# A helical minibinder against a Streptomycetaceae aromatase/cyclase

The target, an aromatase/cyclase from Streptomycetaceae: MQHKEHAITINAPVEKVWDVLVDVEGYARIFPQTHEVQITESSPTHQIVRIVAEVAGQKQSWVSRRDIDQDRRVIAYEQLEKAQLMSHMGGEWRVRELADGSTELVITHDFAPQEGLVGGLIGAKPGDEDLGEVLSRAVDQISHKDLAAVKAEAERLFAAAGSSKS

The starting binder, 76 residues long: ESMKEILKEIFKLAKKLADVDEDDPDLAQVAFLLLSDSVKAYEEGGNSSEESRKKLIKNRNKLRKVLEEAEEKKKQ

Backbone model:
């Protein structure tokens, strides 16, 4: 089981960033790699969604449960139907107001690839370690892209709200 | 060349692609997704599926191409 944490500073109020995170219907628009979102349950406190991701013509999908803590501004997520080659994927989104009125956005990932699967297929124990290394790099890349996407959308919405007042 | 041998090469290529350029935002994800698709095809096809064999060859070719492009970009 690996744990990763990535953060970004967003030049928008915490409530704008939070609104972007909770609006899972918008994910296909704002995340470049999200091809489709299919919502099966949605309430103020939890969501169950199928995400179809596409990168360079390659598709993958999973089903996530998201538990929403509106007071702490935390979304805990866990894959219920795991992406291919995954034994576990979960984590949290967290937002926090900074002293200057900007927002710190954090995403965490707790993940593991399926153990023994690759070694059984190709007869090599190092294959499982190589899969874990590739997955670890992929998690870094998606984390940076997802953080940047939320930043761009929250700052866009914040700028638009100021313009409508002007 | 067996499907198992093709799959082993796919793993090697995917690992290289994931490591070749940390600043490229897509390479490790492409590597993982092509690995995932290849393992699925291998599991579904067994030794005799021509469809699965073609998928593995296609994925290996795509990994080779993307890796070559990434290595050339890194040299620039």
């Amino acid at each position: 089981m690996q744990h990763k944490e990535h953060a970004i500073t967003i030049n928008a109020p915490v409530e704008k960033v939070w609104d972007v995170l909770v609006d899972v219907e918008g994910y296909a628009r704002i995340f470049p790699q999200t091809h489709e979102v299919q919502i099966t349950e949605s309430s103020p406190t939890h969501q169950i969604v199928r995400i179809v991701a596409e990168v360079a013509g390659q598709k993958q999908s999973w089903v996530s449960r998201r538990d929403i803590d509106q007071d702490r501004r935390v979304i805990a997520y866990e894959q219920l139907e795991k992406a291919q080659l995954m034994s576990h994927m979960g984590g949290e989104w967290r937002v926090r107001e900074l002293a200057d009125g900007s927002t710190e956005l954090v995403i965490t990932h707790d993940f593991a690839p399926q153990e023994g699967l690759v070694g059984g297929l190709i007869g090599a124990k190092p294959g499982d370690e190589d899969l874990g290394e590739v997955l670890s790099r992929a998690v870094d890349q998606i984390s940076h892209k997802d953080l940047a996407a939320v930043k761009a959308e929250a700052e866009r919405l914040f700028a638009a709200a100021g313009s409508s007042k002007s | 060349e067996s499907m198992k041998e093709i799959l082993k090469e796919i793993f090697k290529l995917a690992k290289k692609l994931a490591d070749v350029d940390e600043d490229d935002p897509d390479l490790a994800q492409v590597a993982f997704l092509l690995l995932s698709d290849s393992v699925k095809a291998y599991e579904e096809g067994g030794n005799s599926s021509e469809e699965s064999r073609k998928k593995l060859i296609k994925n290996r070719n795509k990994l080779r191409k993307v890796l070559e492009e990434a290595e050339e970009k890194k040299k620039q």

The site combines a largely helical stretch of the target from L117 to K145, strand residues around V55 and Q58, and loop residues including Q33, Q84 and L85. The binder meets it mainly with its first two helices and the loop between them. All structures and binding outcomes here are computed, not measured.

## The second helix and its neighbour

In the first round, the predicted affinity conferred by F to R at position 32 and L to Y at position 35 trails far behind that of the starting design. The binder's F32 lies against target L85, L131, V134 and L135, while its L35 only grazes this patch. The variant has no reliable placement, so its contacts are unknown, but burying a charge among these hydrophobic residues is probably costly.

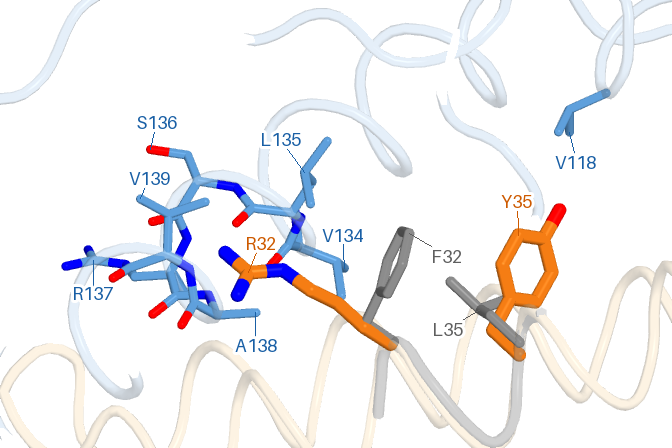
F to R at 32 and L to Y at 35, laid onto the earlier pose near target V134, L135 and A138, with old side chains gray, new ones orange and target residues blue. In every panel, a dashed line is a polar contact in that particular model; the text counts only contacts that most of the models share.

Given Q to E at position 29 and K to Q at position 40, the binder is predicted to bind better. E29 keeps the hydrogen bonds to target Q33 and Q141 and adds a salt bridge to K145, while Q40 settles against target Q84. The charge pair is a plausible cause, though either substitution could contribute. Both enter the running best.

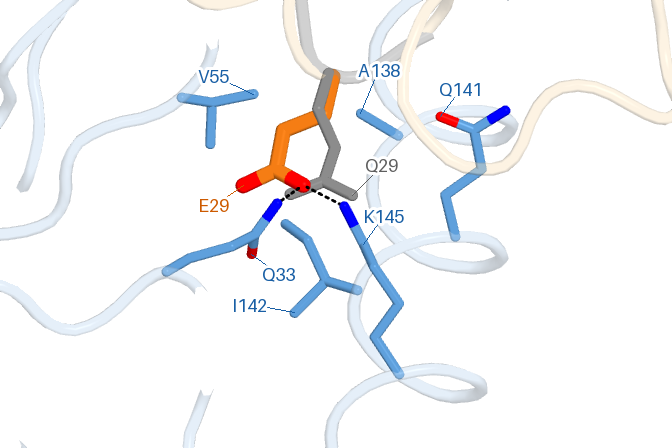
Q to E at 29, among target Q33, V55, Q141 and K145.

If A to M at position 18 is tested, it is expected to come out behind the running best. Alanine touches target V134, and methionine also reaches R137 and A138. However, the binder's F11 loses target V118 and its K15 loses the salt bridge to E133, suggesting that the added bulk shifts the first helix.

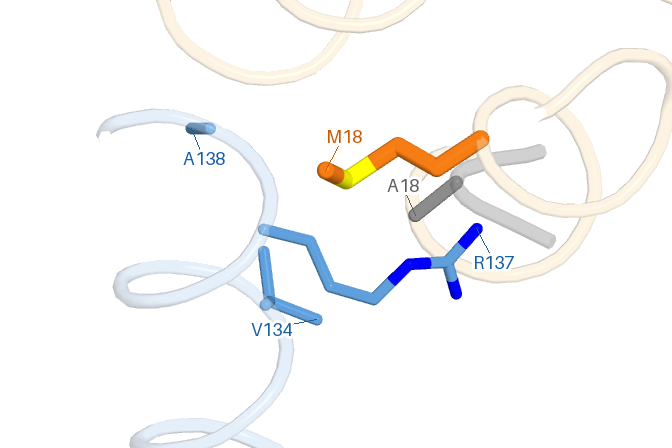
A to M at 18, beside target V134, R137 and A138.

Set against the running best, the variant with A to F at position 14 and K to N at position 15 is predicted to bind far worse. The binder's A14 just brushes target V134, and its K15 pairs with D130 and E133. The variant cannot be placed with confidence; crowding by the ring, loss of the charge, or both may be responsible.

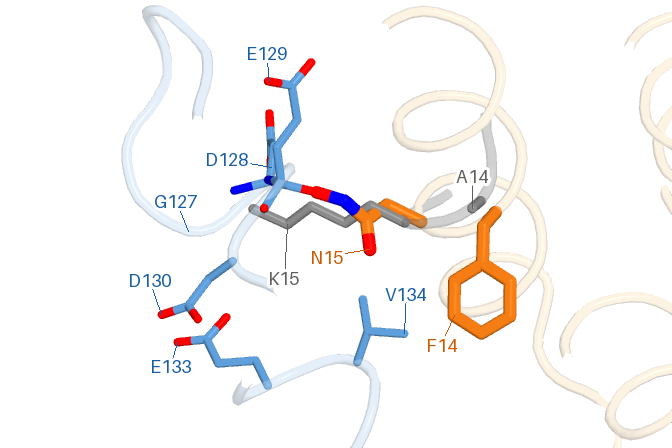
A to F at 14 and K to N at 15, near target D130, E133 and V134.

Assuming the binder acquires F to M at position 32 and S to A at position 36, the complex is expected to be more stable. M32 trades the ring's broad footprint for target L135 and A138, A36 stays against Q84 and L85, and the binder's L35 now reaches L85. A flexible chain and a helix-favoring alanine may seat the helix better. Both are carried forward.

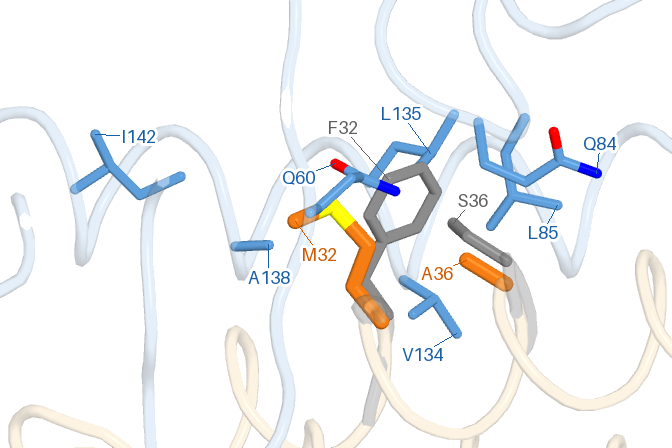
F to M at 32 and S to A at 36, with target Q84, L85, L135 and A138.

## The connecting loop and the flanking helices

Carrying V to L at position 20 and D to S at position 21, the modelled complex appears about as stable as the running best. Neither original residue holds a lasting contact, nor does the new leucine. S21 adds a backbone hydrogen bond to target Q141 without evident benefit, and the pair is left behind.

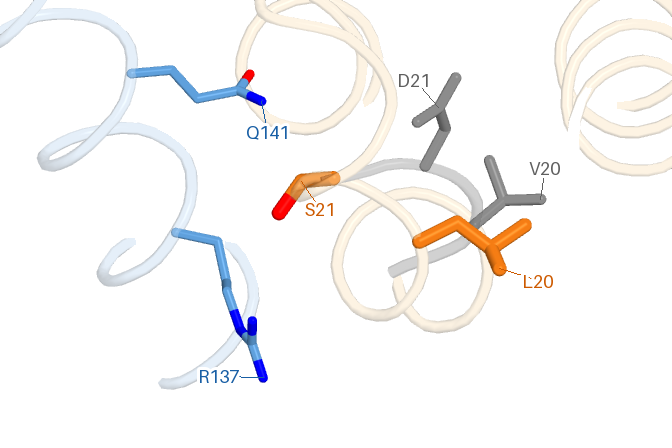
V to L at 20 and D to S at 21, near target R137 and Q141.

The computed affinity conferred by M to L at position 32 and E to R at position 43 trails that of the running best. L32 adds target V134 to its neighbours and R43 hydrogen-bonds to Q114, although the binder's D19 now sits near the like-charged target E133. These contacts do not clearly explain the decline.

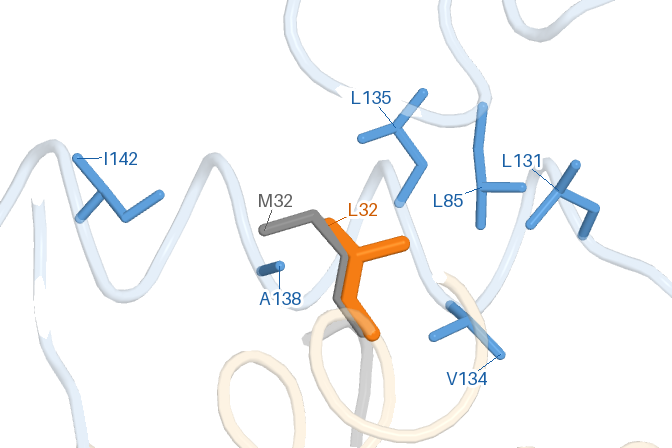
M to L at 32, among target V134, L135 and A138.

With K to M at position 15 and E to A at position 29, the binder is expected to bind far worse. M15 touches target V134 but gives up the salt bridge to E133, and A29 can no longer reach K145 or I142. Backbone hydrogen bonds from binder positions 24, 27 and 29 to target Q141 also disappear. Losing two charged anchors together probably loosens the interface.

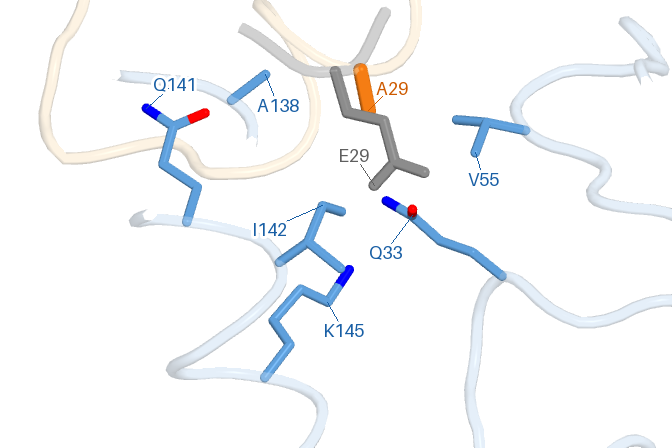
E to A at 29, with target Q33, V55, Q141 and K145.

A variant with K to E at position 4 and Q to V at position 40 is predicted to come out far behind the running best. The binder's K4 lies along target L121 and I122, which the shorter glutamate hardly reaches, while V40 makes closer contact with Q84. Lost hydrophobic cover and valine's poor fit in helices may both matter, but the contact changes seem small for so large a drop.

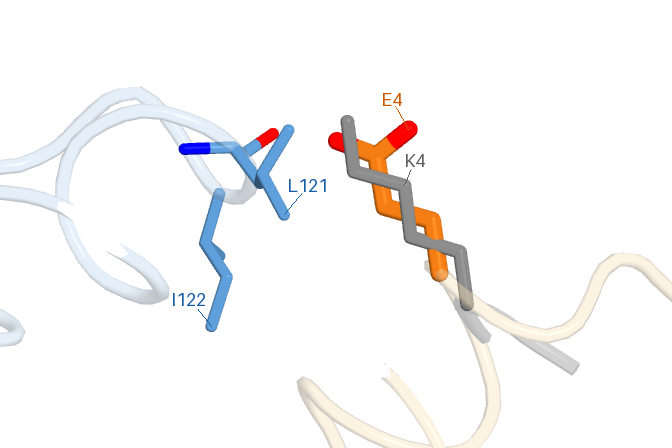
K to E at 4, beside target L121 and I122.

## The target's strands and the edges of the site

The variant with L to M at position 33 is predicted to bind better than the running best. M33 keeps target V55 and Q60 but releases Q58, which the binder's D37 now meets, and its A36 gains target Q60. An unbranched side chain may let the helix settle more comfortably on the strands. The substitution is kept.

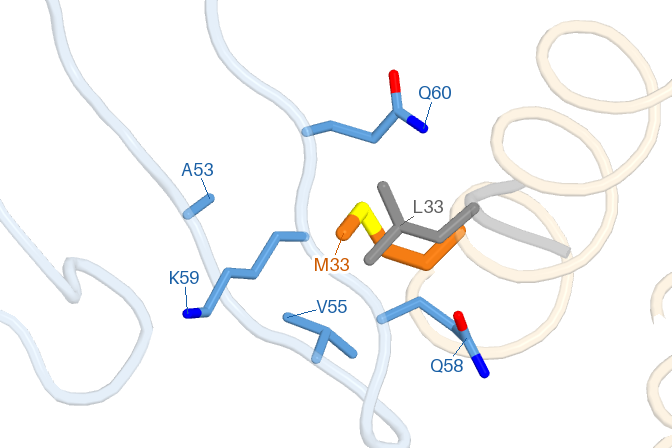
L to M at 33, against target V55, Q58 and Q60.

Assuming the binder acquires L to F at position 7 and V to T at position 30, the complex is expected to be about as stable as before. F7 touches target L121 as well as I122, but the binder's F11 loses I122, perhaps cancelling the gain. T30, like valine, only skims target V55 and A56. Neither is retained from this round.

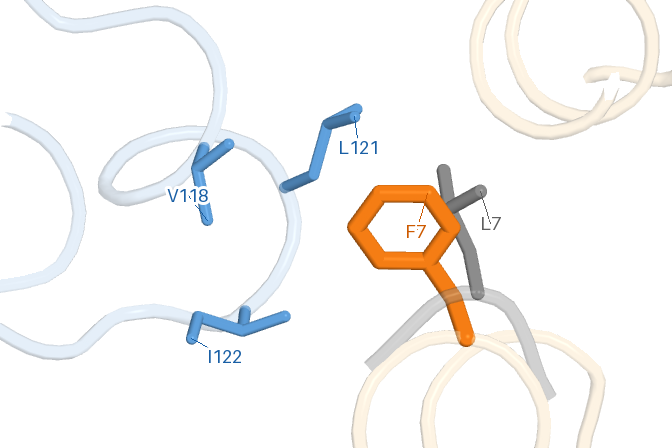
L to F at 7, near target V118, L121 and I122.

Carrying D to N at position 26, the modelled complex appears about as stable as the running best. A salt bridge to target K145 becomes a hydrogen bond, which may suffice because the binder's E29 already supplies a countercharge. Aspartate stays.

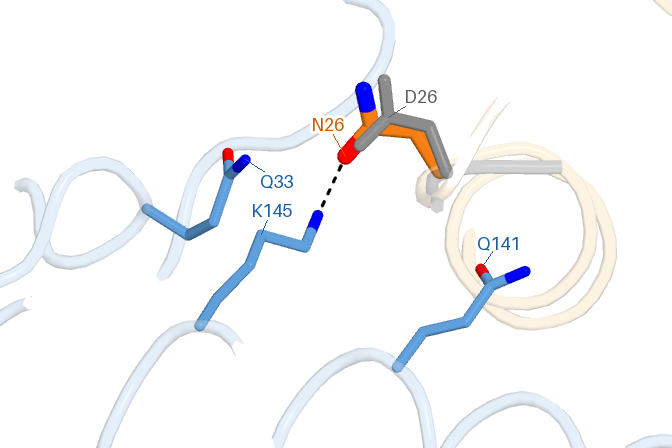
D to N at 26, near target Q33, Q141 and K145.

The predicted affinity conferred by V to T at position 30 and D to S at position 37 exceeds that of the running best. T30 remains peripheral. S37 adds a hydrogen bond to target Q58, as does K55 on the binder's third helix. This polar network could explain the gain, though neither substitution is tested alone. Both join the running best.

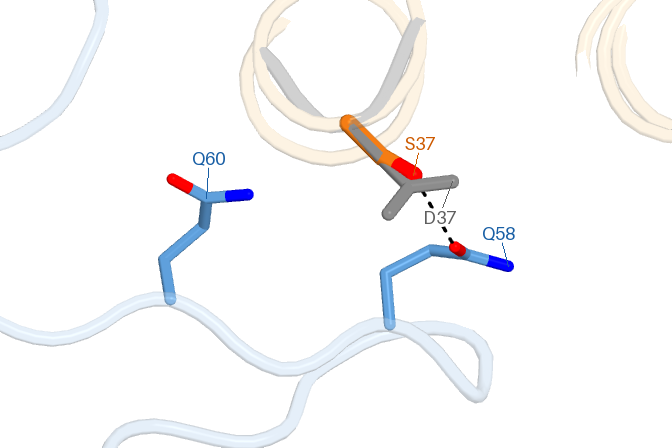
D to S at 37, with target Q58 and Q60.

## Around the target's Q141 and K145

Given E to K at position 29 and L to M at position 35, the binder is predicted to bind far worse. M35 extends from target L85 to L131 and V134, but K29 replaces the salt bridge to target K145 with a like charge. The binder's P25 and L27 also lose backbone hydrogen bonds to target K145 and Q141, respectively. Charge reversal is the likelier culprit.

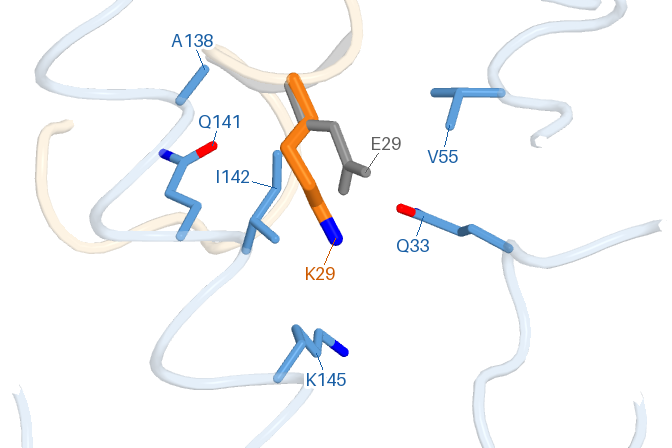
E to K at 29, among target Q33, Q141, I142 and K145.

If S to G at position 37 and Y to M at position 42 are tested, they are expected to come out roughly level with the running best. Glycine forfeits the hydrogen bond to target Q58, and methionine largely withdraws from L121. The binder's V39 picks up L121 and its K15 regains the salt bridge to target D130, which may compensate. The serine's bond thus looks dispensable, but the running best stays unchanged.

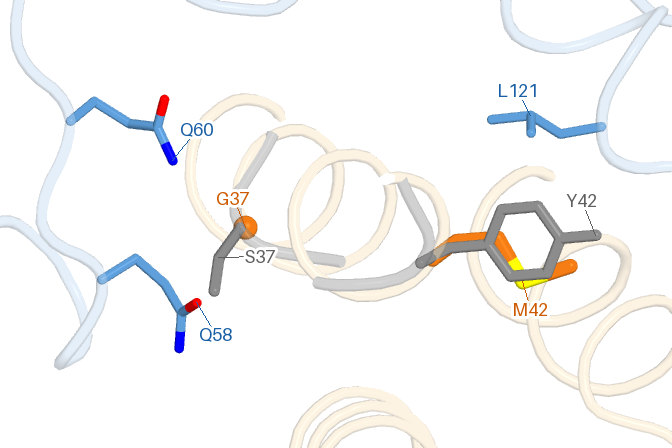
S to G at 37 and Y to M at 42, with target Q58, Q60 and L121.

Set against the running best, the variant with D to S at position 21 alone is predicted to bind worse. S21 again forms a backbone hydrogen bond to target Q141, where aspartate has no lasting contact. However, the binder's E22 loses its salt bridge to target R137 and its P25 loses the bond to K145, so the loop seems to give up more than it gains.

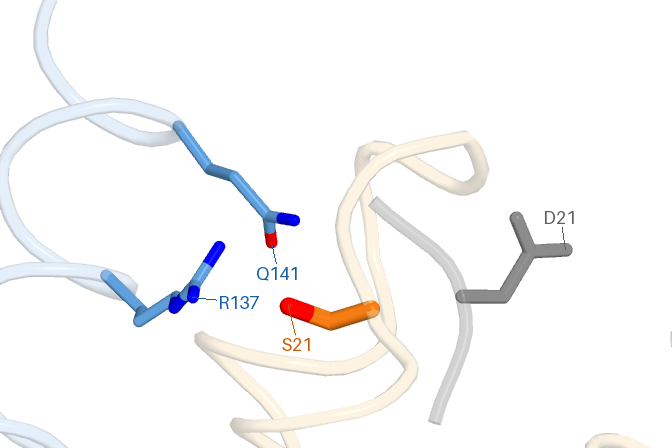
D to S at 21, near target R137 and Q141.

## What the target wants

The best design overall carries E29, T30, M32, M33, A36, S37 and Q40. It has a confidently modelled interface and is predicted to bind far better than the starting design.

Its sequence: ESMKEILKEIFKLAKKLADVDEDDPDLAETAMMLLASSVQAYEEGGNSSEESRKKLIKNRNKLRKVLEEAEEKKKQ

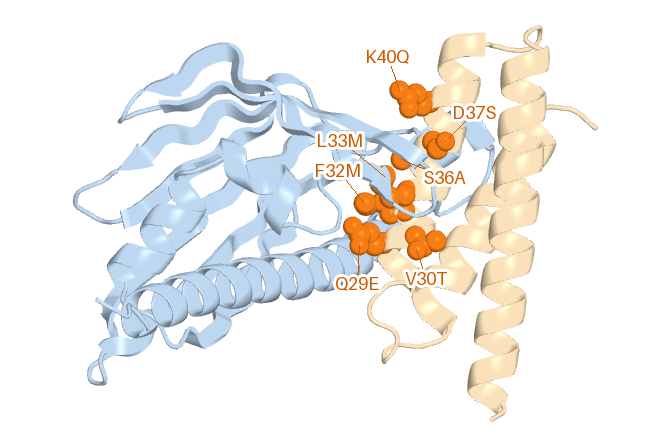
The final complex, with the target pale blue, the binder pale orange and side chains that differ from the start as orange spheres.

The predictions favor a hydrophobic centre with charged anchors beside it. On the binder, that means methionine at 32 against target L135 and A138, methionine at 33 against V55 and Q60, and small residues at 36 and 37. Only the methionine at 33 earns its credit in isolation. Binder L7 and F11 cover the patch around target I122.

The favored anchors are glutamate at binder position 29, facing target K145, and lysine at 15, facing D130 and E133. Binder D19 and E22 pair with target R137, and the backbone at 24 and 27 to 29 holds Q141. Position 26 accepts either aspartate or asparagine.

The predictions argue against bulk at binder position 18 and serine alone at 21. From paired substitutions, they also caution against positive charge at 29 or 32, alanine at 29, a ring at 14, loss of lysine at 4 or 15, and valine at 40. An added contact is worth little if it displaces those already holding the interface.